# Substitutions at the interface of a nanobody and a bacterial RidA family protein

Target, a bacterial RidA family protein: MQTIFTPNGPAPAGHYSQAVVHQGIVYVAGQLPFDPKDPETLPNDPGEQTRNALNNVRAILEAAGSSLSQVLQMTIYVTDIDHWPAVNTAYADIMGDHRPARAVVPVRDLKSGCLLEVQVIAAT

Starting nanobody (VHH): QLQLVESGGGLVQAGGSMRLSCAASGSGNIPYAGWHRQAPGKQRELVAAIWVDMTGDDDSVKGRFTISRDNTKNTVYLQMNSLKVEDTAVYYCARYEDGYEYLVYWGQGTQVTVSS

The two are predicted to dock like this:
């Protein structure tokens, strides 16, 4: 079992790893839309937050020897389902032709007023 | 209350080396620390980070900078080697608090100037 850390992803601000790799599968911690290069900046737009969260997933997957095109399962937590049209537009743009197994789950408050969080399982 | 004080900056010739220090006043287990820099007219950028016992650097410094930590002194270091004029910036240390809010504590910054 391999623990993943990259400075290109948000720091683990808690008792968890950015990702764990075991037997060719990458388990990525839930990604909030913070920019690791400017961690105090959080865009107000749900689409921009989606791009930030997926860019964090991409950076962590690449550190694990994987990529967004190798995502098996994608879970998107949203604080308000009314954000979904903007989230889905940004998601589809980033993911391109790749169509992983996906769930969208409405939730209550996320950390620091974030509008969404993304959790990913991927192949290596 | 956590306060961060950077030191060790100054003027250095290109190709030279410099070591920055970030001392934290206060207590607590803060597993993540990072060094950021901000050049004139540019956005602040991360250059190196340490999480627990794992480290990484940004591609812009490509193995020239090494972050380390001394927990007995509650101090984080940035060793900068093979310095280039483009490394000229104000360098900030950052530490994160584990909690409900995503909190970042910044130092006041230390100037690094690399002359040709």
């Amino acid at each position: 079992m391999q623990t993943i850390f990259t400075p290109n992803g948000p720091a683990p601000a808690g008792h968890y790893s950015q990702a764990v790799v075991h037997q060719g599968i990458v388990y990525v911690a839930g990604q909030l839309p913070f920019d690791p290069k400017d961690p105090e900046t959080l865009p107000n737009d749900p689409g921009e937050q989606t791009r930030n969260a997926l860019n964090n997933v991409r950076a962590i997957l690449e550190a694990a020897g994987s990529s967004l095109s190798q995502v098996l399962q994608m879970t998107i937590y949203v604080t308000d389902i009314d954000h979904w049209p903007a989230v889905n537009t940004a998601y589809a743009d980033i993911m391109g032709d790749h169509r992983p197994a996906r769930a969208v789950v409405p939730v209550r408050d996320l950390k620091s007023g974030c509008l969404l969080e993304v959790q990913v399982i991927a192949a290596t | 209350q956590l306060q961060l004080v950077e030191s060790g900056g100054g003027l250095v010739q290109a190709g030279g080396s410099m070591r920055l220090s970030c001392a934290a006043s206060g207590s607590g287990n803060i597993p993540y620390a990072g060094w950021h820099r901000q050049a004139p007219g540019k956005q602040r950028e991360l250059v190196a980070a340490i999480w627990v016992d794992m480290t990484g650097d940004d591609d812009s410094v490509k193995g020239r900078f090494t972050i380390s930590r001394d927990n007995t002194k509650n101090t984080v270091y940035l060793q900068m080697n093979s310095l280039k004029v483009e490394d000229t910036a104000v360098y900030y240390c950052a530490r994160y608090e584990d909690g409900y809010e995503y909190l970042v504590y910044w130092g006041q910054g230390t100037q690094v100037t690399v002359s040709s």

The site consists mostly of loops. Target Phe5, Pro7 and Ala11 to Gly14 offer a largely nonpolar surface beside the strand bearing target Thr3, while target Phe34, Pro39, Glu40, Lys111 and Ser112 face the binder's CDR3. All structures and effects described here are computational predictions, with no experimental confirmation.

Numbering is sequential along each chain, not by an antibody scheme, and residues belong to the binder unless labelled as the target's. Each mutant is made from, and compared with, the parent sequence, meaning the best design so far.

## The aromatic face of the CDRs

For Y32I/T55F/Y102L, the predicted effect on binding is destabilizing. In the parent, Tyr32 lies against target Phe5 and Ala11, while Tyr102 contacts target Ala13, Phe34 and Lys111. Aliphatic replacements may cover these surfaces less well, but the mutant cannot be placed reliably, and no single substitution can be blamed.

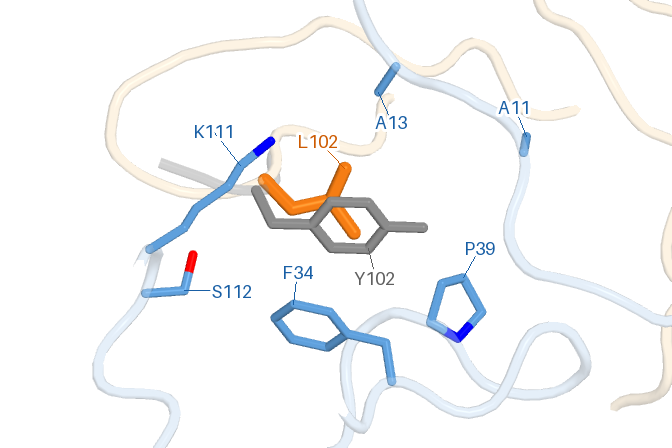
Y102L near target Ala13, Phe34 and Lys111, with the old side chain gray, the new one orange and target residues blue. The close-ups each come from a single predicted structure, whose polar contacts are dashed; a bond that most other predictions lack is treated as absent in the text.

Y32H/D98N/Y100W, set against the parent sequence, is predicted to bind worse. It shrinks the ring at position 32, neutralizes Asp98 beside target Ala13 and Gly14, and enlarges Tyr100, which only grazes the target. Without a dependable model of the complex, the cause stays open.

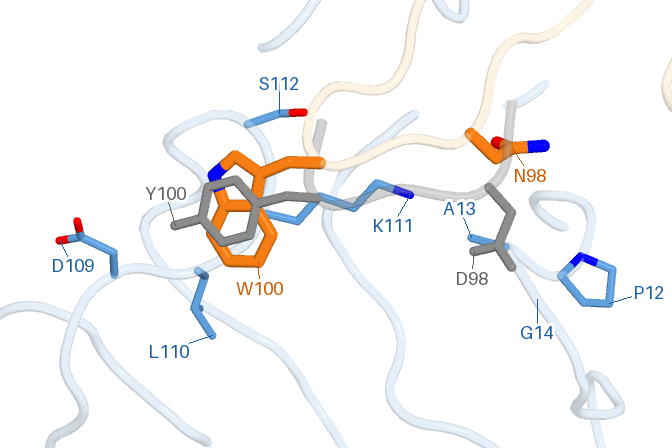
D98N and Y100W with target Ala13, Gly14 and Asp109 to Ser112.

The computed affinity conferred by W51Y/Y96A/V104A trails that of the parent sequence. Trp51 ordinarily covers target Phe5, Pro12 and Ser17, and both Tyr96 and Val104 rest on target Pro39. All three side chains shrink, so lost packing is plausible, although the mutant's placement is uncertain.

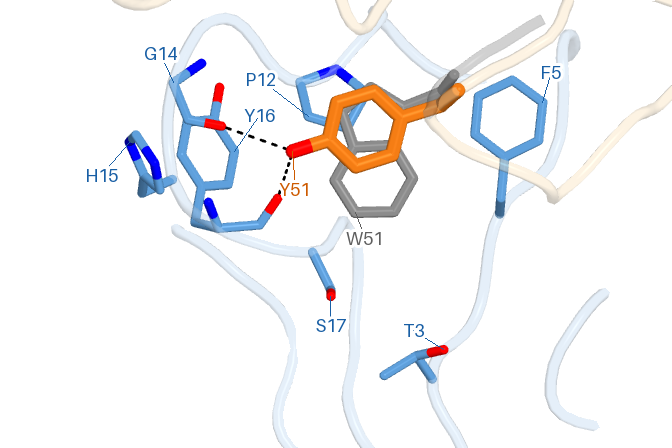
W51Y beside target Phe5, Pro12 and Ser17.

Y32R/T55L/G56Q seems to hurt predicted binding. Thr55 and Gly56 only skim target Phe5, whereas Tyr32 sits against it. A charged arginine may suit this nonpolar patch poorly, but no reliable geometry emerges to test that inference.

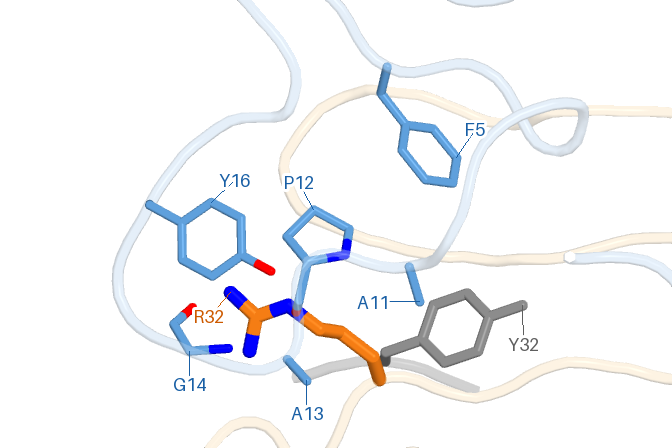
Y32R laid onto the parent's pose, near target Phe5, Ala11 and Pro12.

## CDR2 and the tip of CDR3

With V52L applied, binding is predicted to be enhanced. Neither valine nor leucine at this CDR2 position keeps a steady contact with the target, so contacts do not explain the gain. An effect on loop shape is possible. V52L is carried forward.

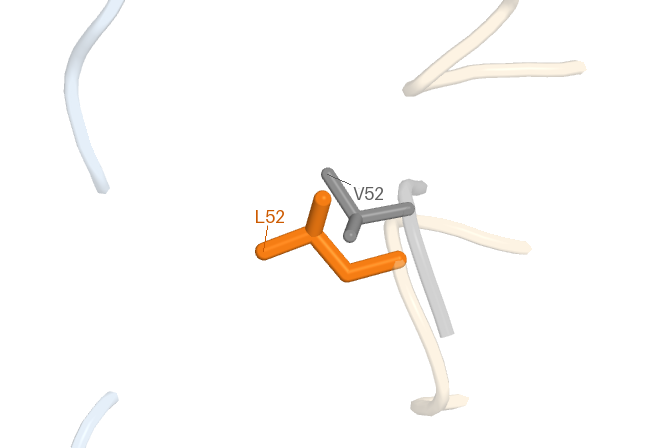
V52L, with no target residue close enough to be drawn.

For A49R/D58S, the computed verdict is strongly destabilizing for binding. In the new parent, Ala49 brushes target Phe5 and Pro7, and Asp58 no longer makes its initial salt bridge to target Lys37. Crowding by the long, charged arginine is one possible cause, though the mutant's position is unresolved.

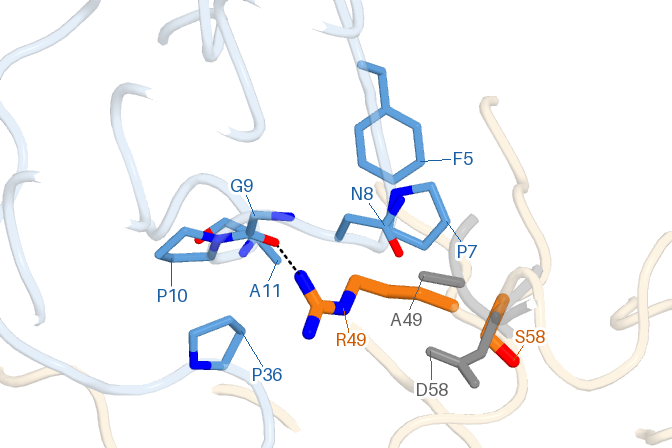
A49R and D58S near target Phe5, Pro7 and Pro10.

M54R/Y100P, relative to the parent sequence, is predicted to bind better. Met54 lies against target Thr3 and Phe5. Arg54 keeps the contact with that ring and adds hydrogen bonds to target Thr3, including its backbone, as suits a side chain with a nonpolar stem and a polar tip. Pro100, like the tyrosine, only grazes target Lys111 and Ser112. The new bonds may help, as may a stiffer CDR3, but their effects cannot be separated. Both substitutions are retained.

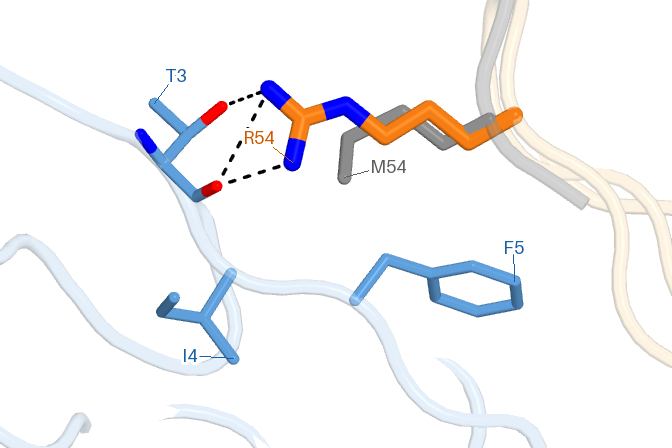
M54R beside target Thr3, Ile4 and Phe5.

The expected affinity of W51H/E101K falls below that of the parent sequence. His51 keeps target Phe5 and Pro12 but trades packing against target Thr3 and Ser17 for hydrogen bonds to the backbone of target Gly14 and Tyr16. Lys101 touches target Ser112 without the hydrogen bond that Glu101 makes. Tyr32 also shifts from target Phe5 and Ala11 to target Ala13 and Gly14, which may add to the cost.

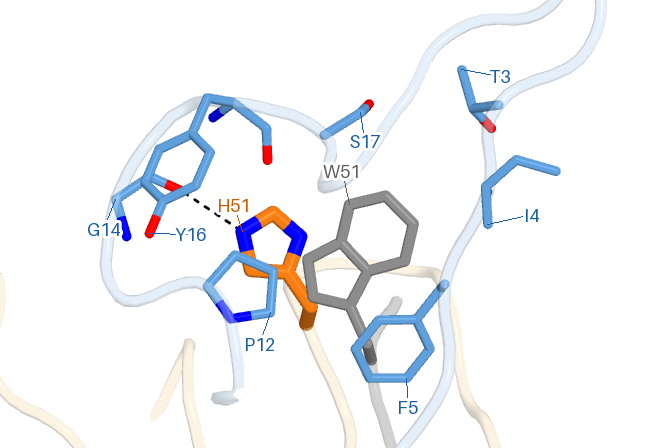
W51H with target Phe5, Pro12, Gly14 and Tyr16.

P100W appears to hurt modelled binding severely. Where proline makes only glancing contact, tryptophan lies along target Asp109, Leu110 and Lys111 and forms a main-chain hydrogen bond with target Ser112. Meanwhile, Tyr32 loses target Phe5, Ala11 and Pro12. The added contact at the CDR3 tip seems to come at the expense of more valuable CDR1 packing.

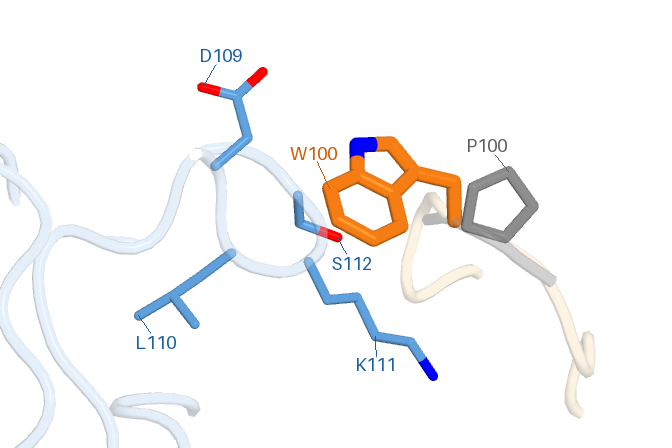
P100W beside target Asp109, Leu110, Lys111 and Ser112.

With W51H/L103T in place, predicted binding is greatly reduced. His51 again keeps target Phe5 and Pro12, gives up target Thr3 and Ser17, and bonds to the backbone of target Tyr16. Position 103 has no lasting target contact before or after. Leu103 might support the shape of CDR3, but the contacts do not account for so large a drop.

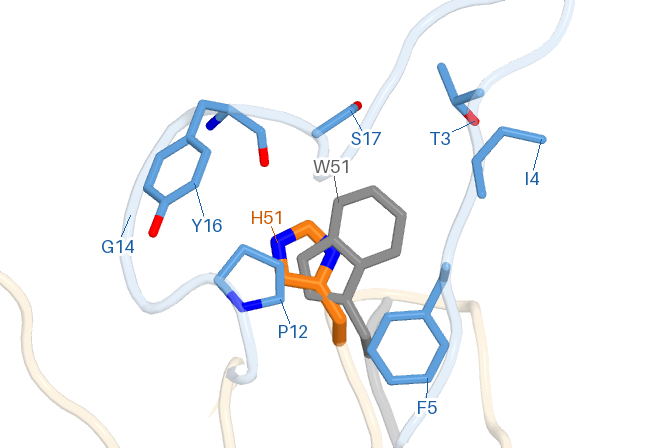
W51H near target Phe5, Pro12 and Tyr16.

For W51I/G56F/E101W, the predicted effect on the complex is strongly destabilizing. The mutant removes the ring over target Phe5 and Pro12, adds bulk near target Pro7, and replaces the glutamate that hydrogen-bonds to target Ser112. Any of these could matter, and no trustworthy arrangement of the chains is obtained.

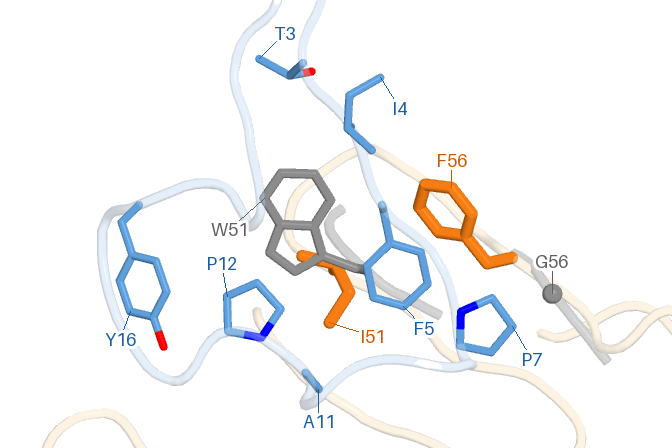
W51I and G56F with target Phe5, Pro7 and Pro12.

W51H/T55S/E101K, compared with the parent sequence, is about equivalent in predicted binding and is not carried forward. His51 retains target Phe5 and Pro12, Lys101 lacks the bond to target Ser112, and Val104 and Trp106 leave target Pro39. Only T55S distinguishes this mutant from W51H/E101K, so serine appears to compensate in this background. Its contacts do not show how, since it skims target Phe5 just as threonine does.

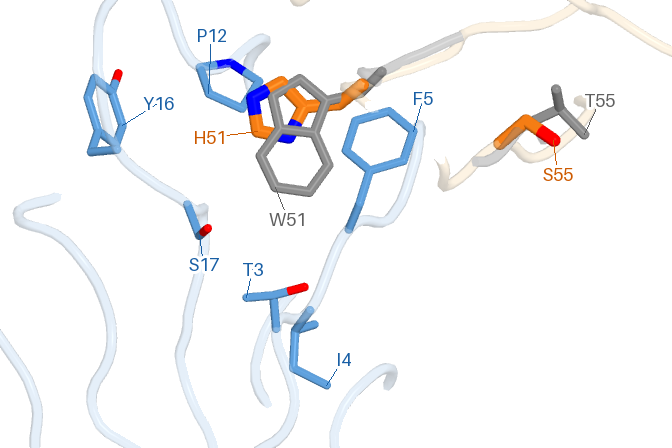
W51H and T55S near target Thr3, Phe5 and Pro12.

## CDR1 and the surface around target Phe5

The modelled affinity conferred by Y32F/V104S trails far behind that of the parent sequence. In the parent, Tyr32 meets target Phe5, Ala11 and Pro12, and Val104 meets target Pro39 and Glu40. The mutant has no reliable placement, and the missing tyrosine hydroxyl, the smaller polar residue at 104, or both could be responsible.

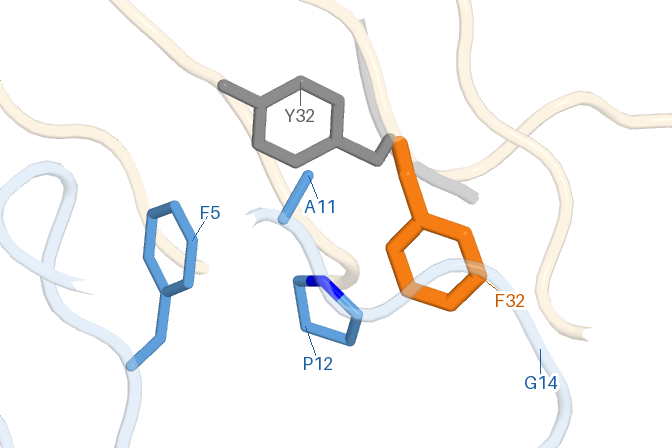
Y32F laid onto the parent's pose, beside target Phe5, Ala11 and Pro12.

Y32G seems to damage predicted binding greatly. Glycine removes the side chain that spans target Phe5, Ala11 and Pro12, and the complex is no longer well defined. This single substitution isolates the importance of Tyr32, probably for packing, although added CDR1 flexibility may contribute.

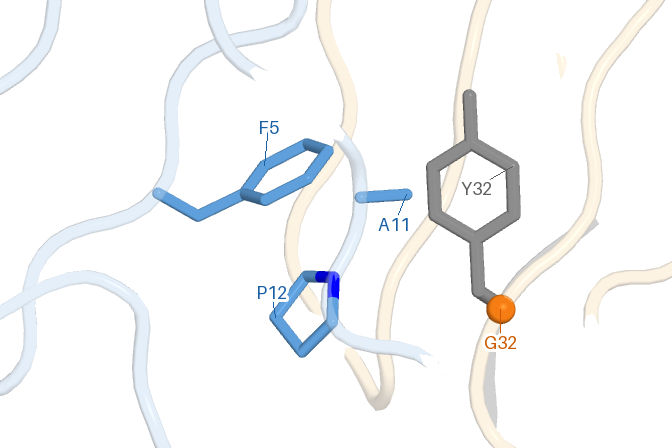
Y32G with target Phe5, Ala11 and Pro12.

With I30F/A33I/W51H applied, binding is expected to be enhanced. Positions 30 and 33 make no persistent target contact in either design. His51 keeps only target Phe5 and Pro12 of the tryptophan's partners, Ala49 settles against target Phe5, and Val104 and Trp106 lose target Pro39. Similar shifts accompany the neutral W51H/T55S/E101K, so the larger CDR1 residues may help indirectly, perhaps by bracing the loop around Tyr32. All three substitutions join the parent sequence.

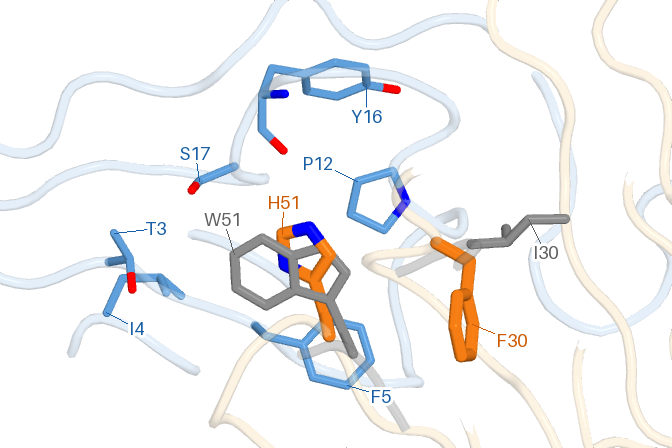
W51H and I30F, shown with target Phe5, Pro12 and Tyr16.

For A49F/R54H/Y96V, the computed verdict is strongly destabilizing for binding. Phe49 still touches target Phe5, but His54 loses both that ring and the arginine's bond to the backbone of target Thr3. Val96 keeps target Ala13 without reaching target Ala11 or Pro39. Elsewhere, Tyr32, His51 and Val104 lose target Pro12, Phe5 and Glu40, respectively. New contacts from Pro31 and His51 around target Gly14 apparently do not compensate.

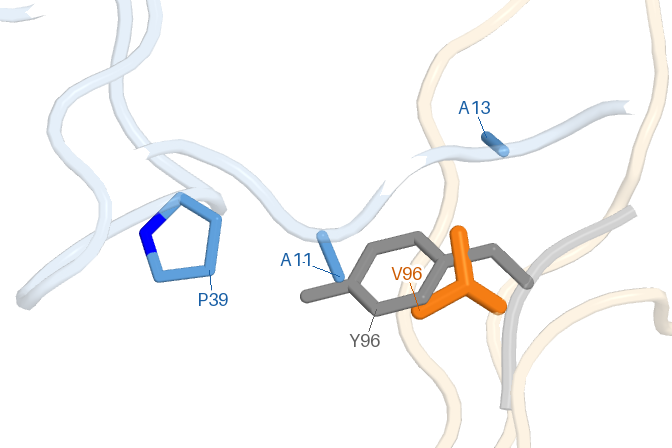
Y96V beside target Ala11, Ala13 and Pro39.

## The interface as a whole

The best design is I30F/A33I/W51H/V52L/M54R/Y100P. It is predicted to bind far better than the starting nanobody, and its interface is modelled with moderate confidence.

Final sequence: QLQLVESGGGLVQAGGSMRLSCAASGSGNFPYIGWHRQAPGKQRELVAAIHLDRTGDDDSVKGRFTISRDNTKNTVYLQMNSLKVEDTAVYYCARYEDGPEYLVYWGQGTQVTVSS

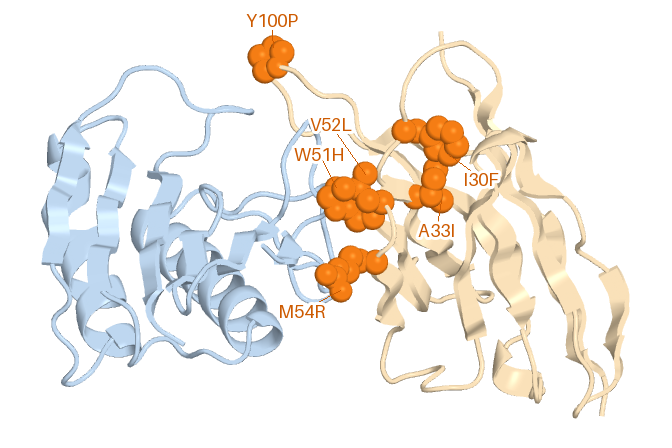
The final complex, with the target pale blue, the binder pale orange and side chains that differ from the start as orange spheres.

The predictions favor a binder that covers target Phe5 and Ala11 to Ala13 with rings: tyrosine at 32, 96 and 102, and tryptophan or, depending on its neighbors, histidine at 51. Of these, only Tyr32 is tested alone. Around them, the favored design has a small Ala49, an Arg54 that reaches the backbone of target Thr3, a Glu101 that hydrogen-bonds to target Ser112, and a Val104 against target Glu40. Larger hydrophobic residues away from the contact surface are also favored, at 52 and possibly at 30 and 33.

The predictions disfavor removing the Tyr32 side chain or replacing the compact Pro100 with tryptophan. On the weaker evidence of combined substitutions, they also disfavor bulk at 49 or 56 and smaller side chains at 96, 102 or 104. New contacts at the rim appear to be worth less than preserving the packing on target Phe5, Ala11 and Pro12.